Interviewer: The starting design is a nanobody against the resuscitation-promoting factor core lysozyme-like domain-containing protein from Bdelloidea.

Target: MSVDKFLSAIRSKESSNNYKAQNSHSSASGAYQFIDKTWKNLGGSTTHAKDASVDEQDRIAKQWATHLLKKYKDGYHKAARAWNQGEPMTEKDENAGKEYADDVIQRMNTFK

Starting binder: EVQLVESGGGVVQPGRSLRLSCAASGFILGRFDMHWVRQAPGKGLEWIGYIDSDGNTEYNPSLKSLVTISRDDSTNTLYLQMNSLRAEDTAIYYCAKEAIVPMRVPKPHYFDYWGKGTLVTVSS

In silico complex, binder last:
Amino acid sequence: MSVDKFLSAIRSKESSNNYKAQNSHSSASGAYQFIDKTWKNLGGSTTHAKDASVDEQDRIAKQWATHLLKKYKDGYHKAARAWNQGEPMTEKDENAGKEYADDVIQRMNTFK
Amino acid sequence: EVQLVESGGGVVQPGRSLRLSCAASGFILGRFDMHWVRQAPGKGLEWIGYIDSDGNTEYNPSLKSLVTISRDDSTNTLYLQMNSLRAEDTAIYYCAKEAIVPMRVPKPHYFDYWGKGTLVTVSS
Repeated sequence: MSVDKFLSAIRSKESSNNYKAQNSHSSASGAYQFIDKTWKNLGGSTTHAKDASVDEQDRIAKQWATHLLKKYKDGYHKAARAWNQGEPMTEKDENAGKEYADDVIQRMNTFK
Repeated sequence: EVQLVESGGGVVQPGRSLRLSCAASGFILGRFDMHWVRQAPGKGLEWIGYIDSDGNTEYNPSLKSLVTISRDDSTNTLYLQMNSLRAEDTAIYYCAKEAIVPMRVPKPHYFDYWGKGTLVTVSS
């Protein structure tokens, strides 16, 4: 397993690899569907993630994934749960984000 | 490493004003929602208010006229201005950093880092 496979799985699940995607019900945008608040927390340079370059979106996503994977000692399932639900909820409730993370792991294990 | 260090507490007379500081390191303070919370002796935590990354503030309605939250991005420092202090304002005052919000879930605010607090005693 690698951070790049993890990011590819997230990207495919969140937007089908569409760097210009816009969620109709929230501020989530871009390939990784960052909401504007999270995008700013992570140092994004634009108001909306979709307005940043492919390279910036990938860099910010990798920065965050690397943080989560380091925190959870390369536990990709738990990192995916935290991607979806945030670190506090993931640590508080073992079922938070479980379905999301199951799907991310399945995508990472897909033969190509 | 993230750290939050509150300062500016002490003994003050009723009716006076006091400004508390919260020095942040290990992160850029202005990128996050930052909160002030207090705990009076024998009581639970009481939320005071927050300042968001755009500089917008919200306050506990019971305290709104008495407090002002601000920040200085150049020094990475959060402030709490308190006016017309009363004996019931005696408490340990904490600054708290909001955890990074999940990508898809608008959940309650969680704090991932807290300072050790600074004691304010309002006493004649």

How does it sit?

Designer: Numbering each chain sequentially, the binder's CDR1 loop lies by target K37 and N41, CDR2 meets K40, and CDR3 reaches across to F34, W83 and P88. Every structure and binding effect here is computed, not measured.

Interviewer: With that as the current lead, does I100→Y plus R104→N strengthen its hold?

Designer: No, predicted binding gets much weaker. In CDR3, I100 rests against target N41 and W64, and R104 forms a salt bridge with target E14. The mutant has no reliable pose, so added bulk, lost charge or both could be responsible.

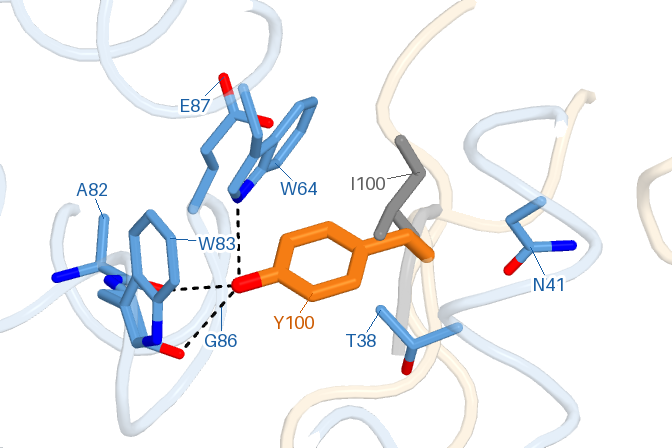
I100→Y near target T38, N41 and W64, with the old side chain gray, the new one orange and target residues blue. In every panel, a dashed line is a polar contact in that particular model; some don't hold up in repeat predictions, and the text doesn't count them.

Interviewer: What's the binding outcome of R31→S with Y110→R?

Designer: A large predicted reduction. CDR1's R31 lies against target N41 and G43, while CDR3's Y110 covers target P88 and M89. Arginine may suit that nonpolar patch less than a ring does, but the two effects can't be separated.

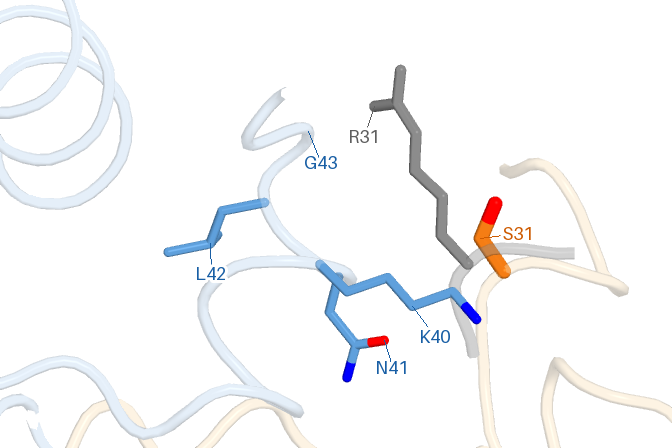
R31→S beside target N41 and G43.

Interviewer: Is R31→G alone likely to strengthen binding?

Designer: No, it's expected to weaken it greatly. R31 also makes a backbone hydrogen bond with target N41. Glycine could in principle keep that, so I suspect lost side-chain packing or a looser loop.

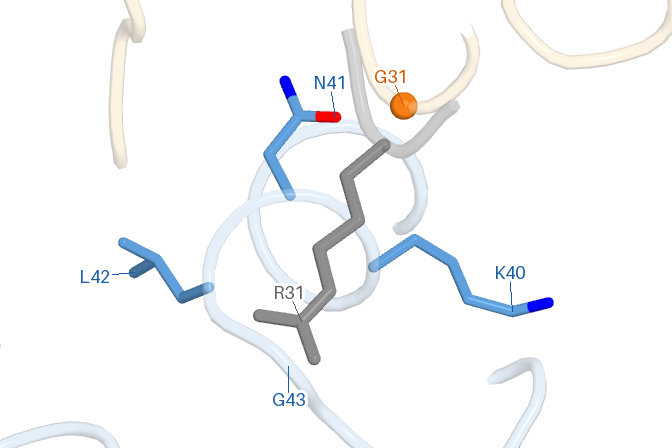
R31→G with target K40 through G43.

Interviewer: Does F32→S make a better or a worse binder?

Designer: A far worse one, as modelled. This CDR1 ring leans on target N41, and small, polar serine probably can't supply the same broad surface.

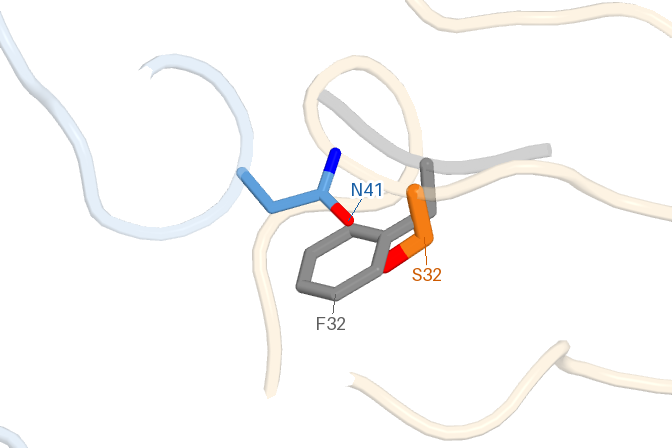
F32→S next to target N41.

Interviewer: Does F32→N with V101→T compromise binding?

Designer: Yes, the prediction is worse, though the drop is less steep. Besides losing the ring against target N41, this alters CDR3's V101, which touches target I35 and K37 and has a backbone hydrogen bond to T38. Threonine keeps valine's shape but adds polarity. Without a dependable pose, the milder loss is unexplained.

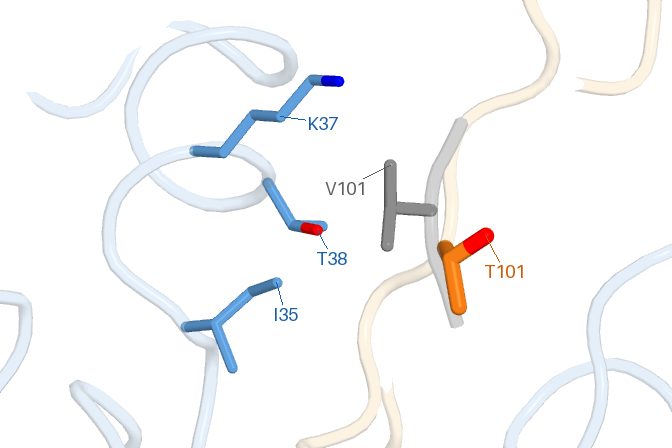
V101→T among target I35, K37 and T38.

Interviewer: Does the P102→V mutant represent an improvement?

Designer: No, a large predicted regression. CDR3's P102 sits against target Q85 and G86. Branched valine may need more room than this spot offers.

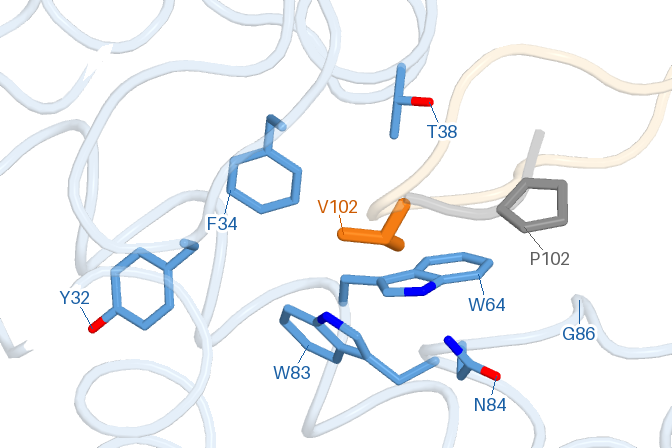
P102→V near target T38, W83 and G86.

Interviewer: Does R31→K tighten the hold?

Designer: No, computed binding falls sharply. Lysine keeps the positive charge, so charge alone seems insufficient. Arginine's flat guanidinium group may fit better against target N41 and G43.

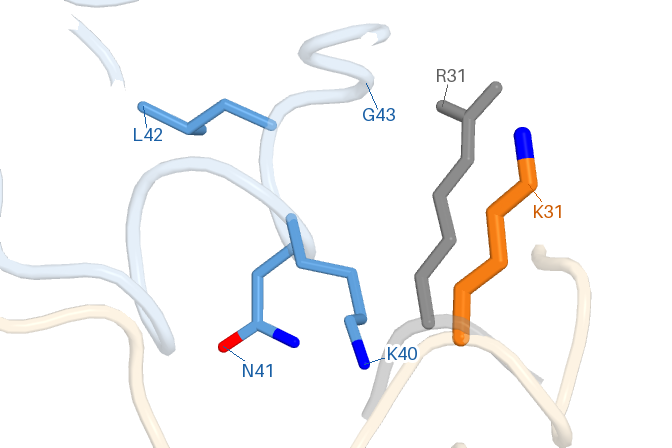
R31→K alongside target N41 and G43.

Interviewer: What comes of P102→Y?

Designer: A large reduction in predicted binding. An aromatic ring probably crowds the place where compact proline meets target Q85 and G86, though the mutant's placement is uncertain.

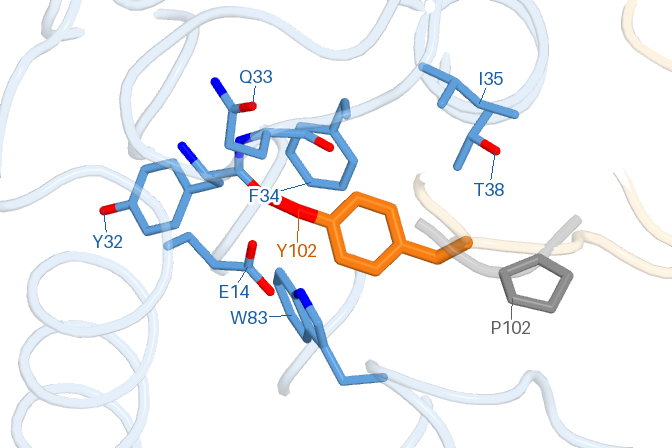
P102→Y with target Y32, F34 and W83.

Interviewer: Is R31→Q with F32→H likely to help?

Designer: No, it's expected to weaken binding severely. Both original residues press on target N41. Their replacements can form hydrogen bonds, but are smaller and may not reproduce that packing.

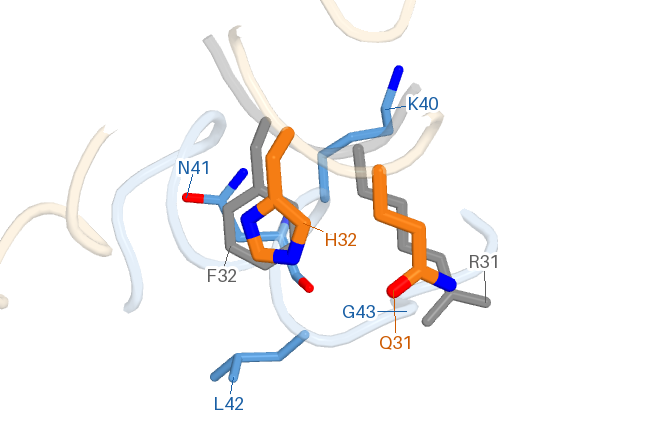
R31→Q and F32→H around target N41.

Interviewer: Better or worse with R31→W?

Designer: Far worse, by prediction. Tryptophan is flat and large, but lacks arginine's flexible reach and charge. With glycine and lysine also losing, the surface at target N41 and G43 appears to prefer arginine specifically.

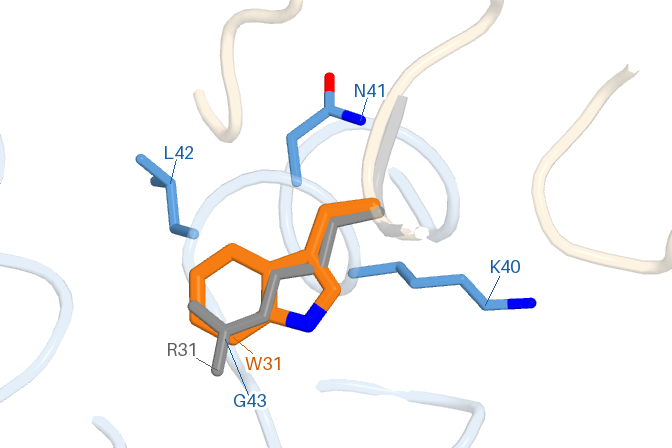
R31→W laid onto the earlier design's pose, by target N41 and G43.

Interviewer: Does F32→L with D33→I compromise binding?

Designer: Yes, heavily, in the model. CDR1's D33 forms a salt bridge with target K37, which isoleucine cannot make, and leucine replaces the ring against target N41. Either could matter.

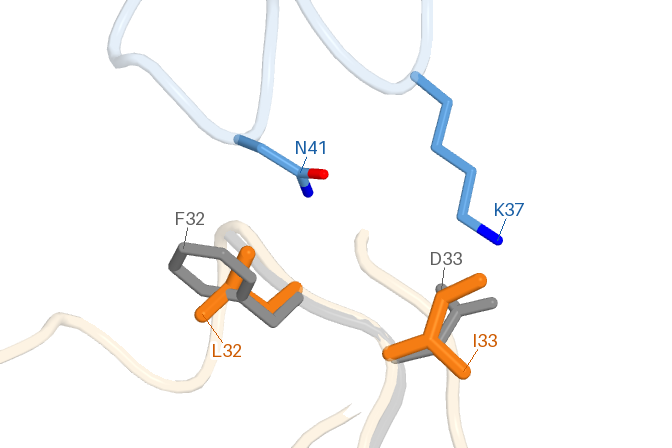
F32→L and D33→I overlaid on the earlier pose, with target K37 and N41.

Interviewer: Is D33→G with S53→T an improvement?

Designer: No, a large computed regression. The charge facing target K37 again disappears, while threonine adds a methyl where CDR2's S53 touches target K40. I suspect the salt bridge, but no mutant isolates it.

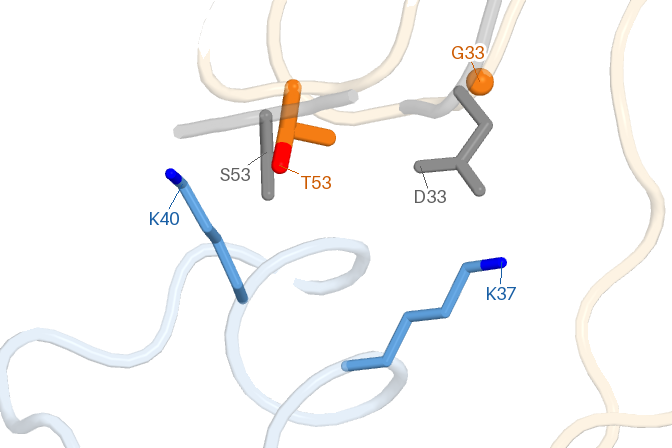
D33→G and S53→T near target K37 and K40.

Interviewer: Does M103→L with R104→L strengthen the hold?

Designer: Yes, predicted binding strengthens, and this becomes the current lead. In CDR3, M103 nestles against target F34 and W83, whereas L103 only grazes target I35 and N84. L104 trades the salt bridge with target E14 for nonpolar contact with I35. These contacts don't readily explain the gain, and neither mutation earns sole credit.

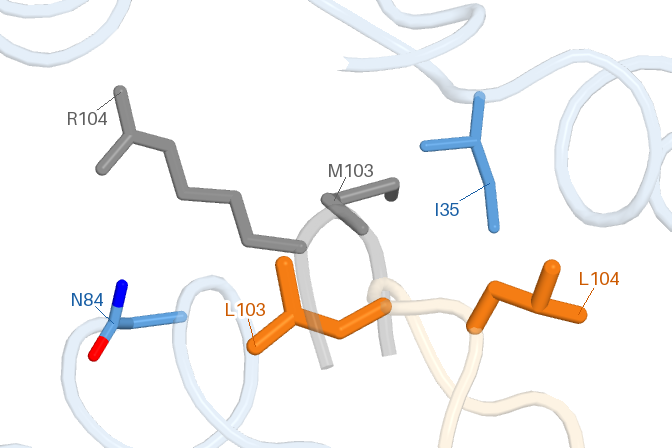
M103→L and R104→L by target I35 and N84, with the old binder laid onto the new pose.

Interviewer: On that lead, what's the outcome of D33→Q with P102→W?

Designer: A large predicted reduction. Neutral glutamine can't keep the salt bridge to target K37, and tryptophan is probably too big where P102 now meets target N84, Q85 and G86.

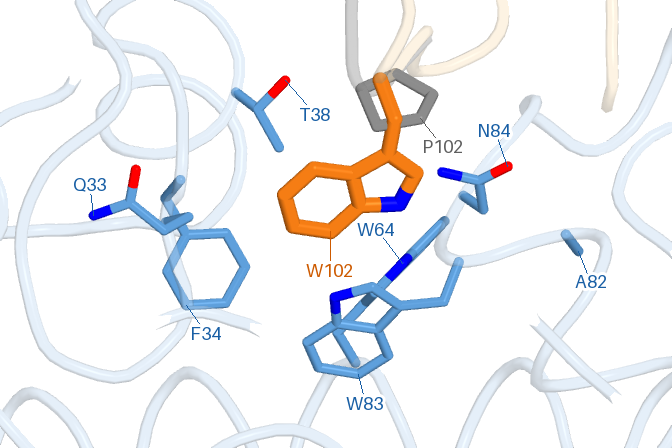
P102→W among target F34, W64 and W83.

Interviewer: Is I100→S with L103→F likely to strengthen binding?

Designer: No, it's predicted to be much weaker. Serine gives up most of the hydrocarbon that I100 sets against target T38, N41 and W64. Phenylalanine enlarges a residue that merely brushes target I35 and N84, but no trustworthy pose shows where it goes.

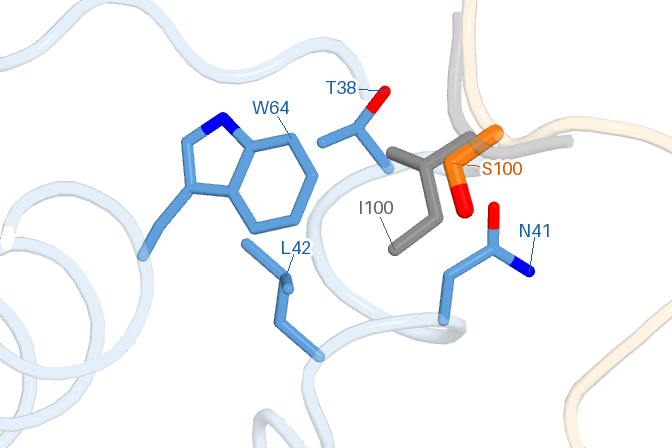
I100→S placed on the earlier pose, near target T38, N41 and W64.

Interviewer: Does P102→G give a better or a worse binder?

Designer: A better one, as modelled, so it joins the current lead. Proline's packing against target N84, Q85 and G86 gives way to a backbone hydrogen bond with target T38. Binder L103 now settles against target F34 and W83 and bonds backbone to backbone with N84. Glycine's small size and flexibility plausibly let the loop seat itself, which would also fit the losses with bulkier residues.

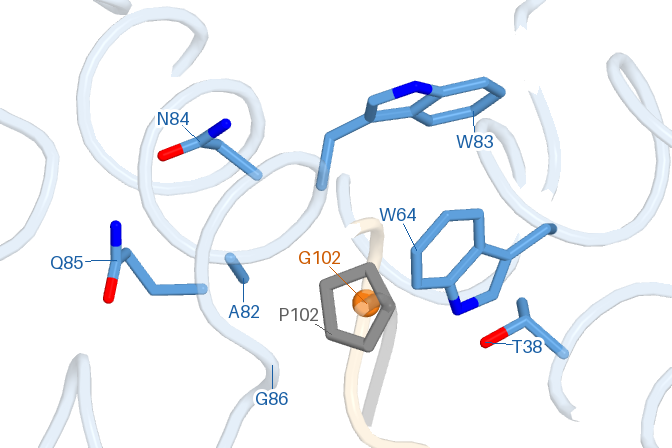
P102→G with target T38, W83, N84 and G86.

Interviewer: Does G102→H with L103→N compromise that lead?

Designer: Yes, predicted binding drops steeply. Histidine adds bulk where G102 bonds to target T38, and polar asparagine replaces a leucine lying against target E14, F34 and W83. Either might unseat the loop.

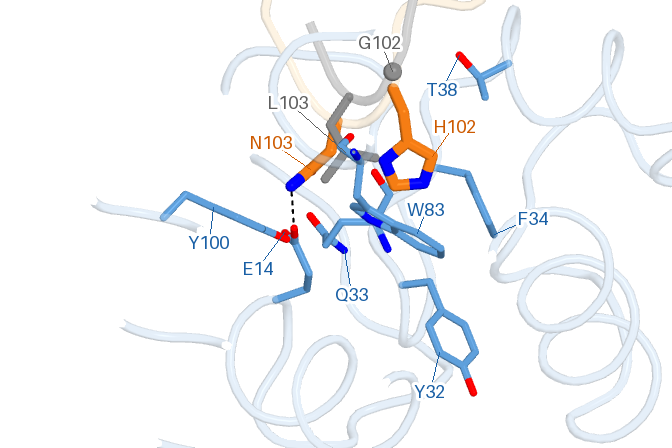
G102→H and L103→N near target E14, F34, T38 and W83.

Interviewer: Is the E98→W mutant an improvement?

Designer: No, a major predicted regression. CDR3's E98 joins binder D33 in forming salt bridges to target K37. Tryptophan removes one of those charges and may also crowd the lysine.

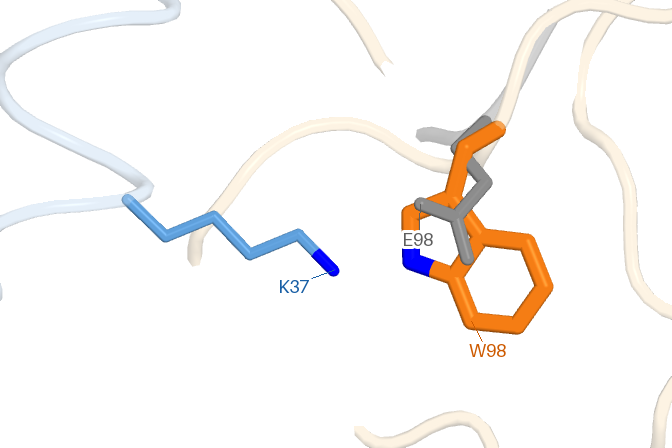
E98→W superimposed on the earlier pose, beside target K37.

Interviewer: Does S53→Y with L104→R strengthen the hold?

Designer: Yes, computed binding improves, and both are kept. S53 touches and hydrogen-bonds to target K40, whereas Y53 lies against both K37 and K40, perhaps using their hydrocarbon stems. Binder D54 loses its salt bridge to that K40. R104, like the leucine, only skims target I35, N84 and Q85, without regaining the E14 bridge. The contacts point toward tyrosine, but it isn't tested alone.

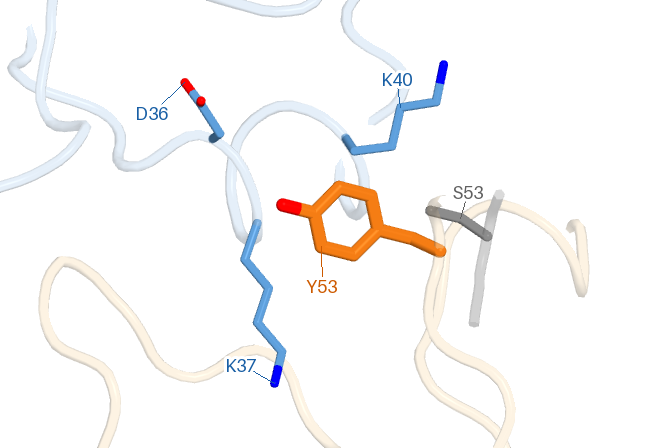
S53→Y beside target D36, K37 and K40.

Interviewer: Which design ranks best overall?

Designer: The one carrying S53→Y, P102→G and M103→L, with arginine back at 104. It has a confidently modelled interface and is predicted to bind far better than the start.

Its sequence: EVQLVESGGGVVQPGRSLRLSCAASGFILGRFDMHWVRQAPGKGLEWIGYIDYDGNTEYNPSLKSLVTISRDDSTNTLYLQMNSLRAEDTAIYYCAKEAIVGLRVPKPHYFDYWGKGTLVTVSS

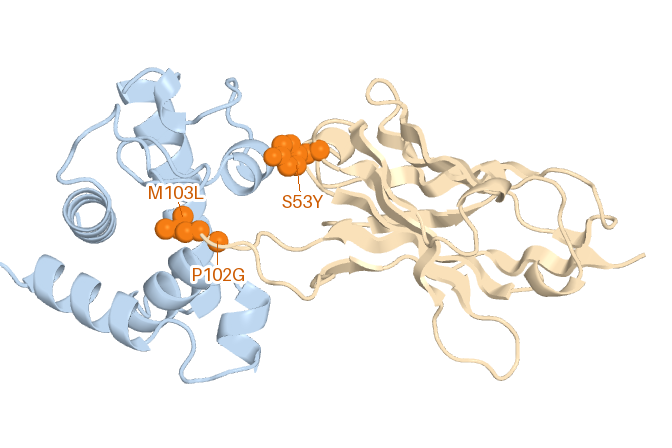
The whole final complex, with the target pale blue, the binder pale orange and side chains that differ from the start as orange spheres.

Interviewer: So what does this target want from a binder?

Designer: The predictions favor acidic D33 and E98 around target K37, with aromatic Y53 against target K37 and K40. They favor R31 and F32 at target N41, and nonpolar I100 between that residue and target W64. Further along CDR3, they prefer glycine at 102, bonding to target T38, and leucine at 103, against target F34 and W83, while A99 and Y110 cover target P88. Position 104 appears less demanding, since both leucine and arginine occur in improved designs.

They argue against replacing R31, even with lysine, or removing the F32 ring. Largely from paired mutations, they also discourage neutralizing the two acids or making 100 and 103 polar. At 102, they favor keeping bulk out so the loop's backbone can reach the target.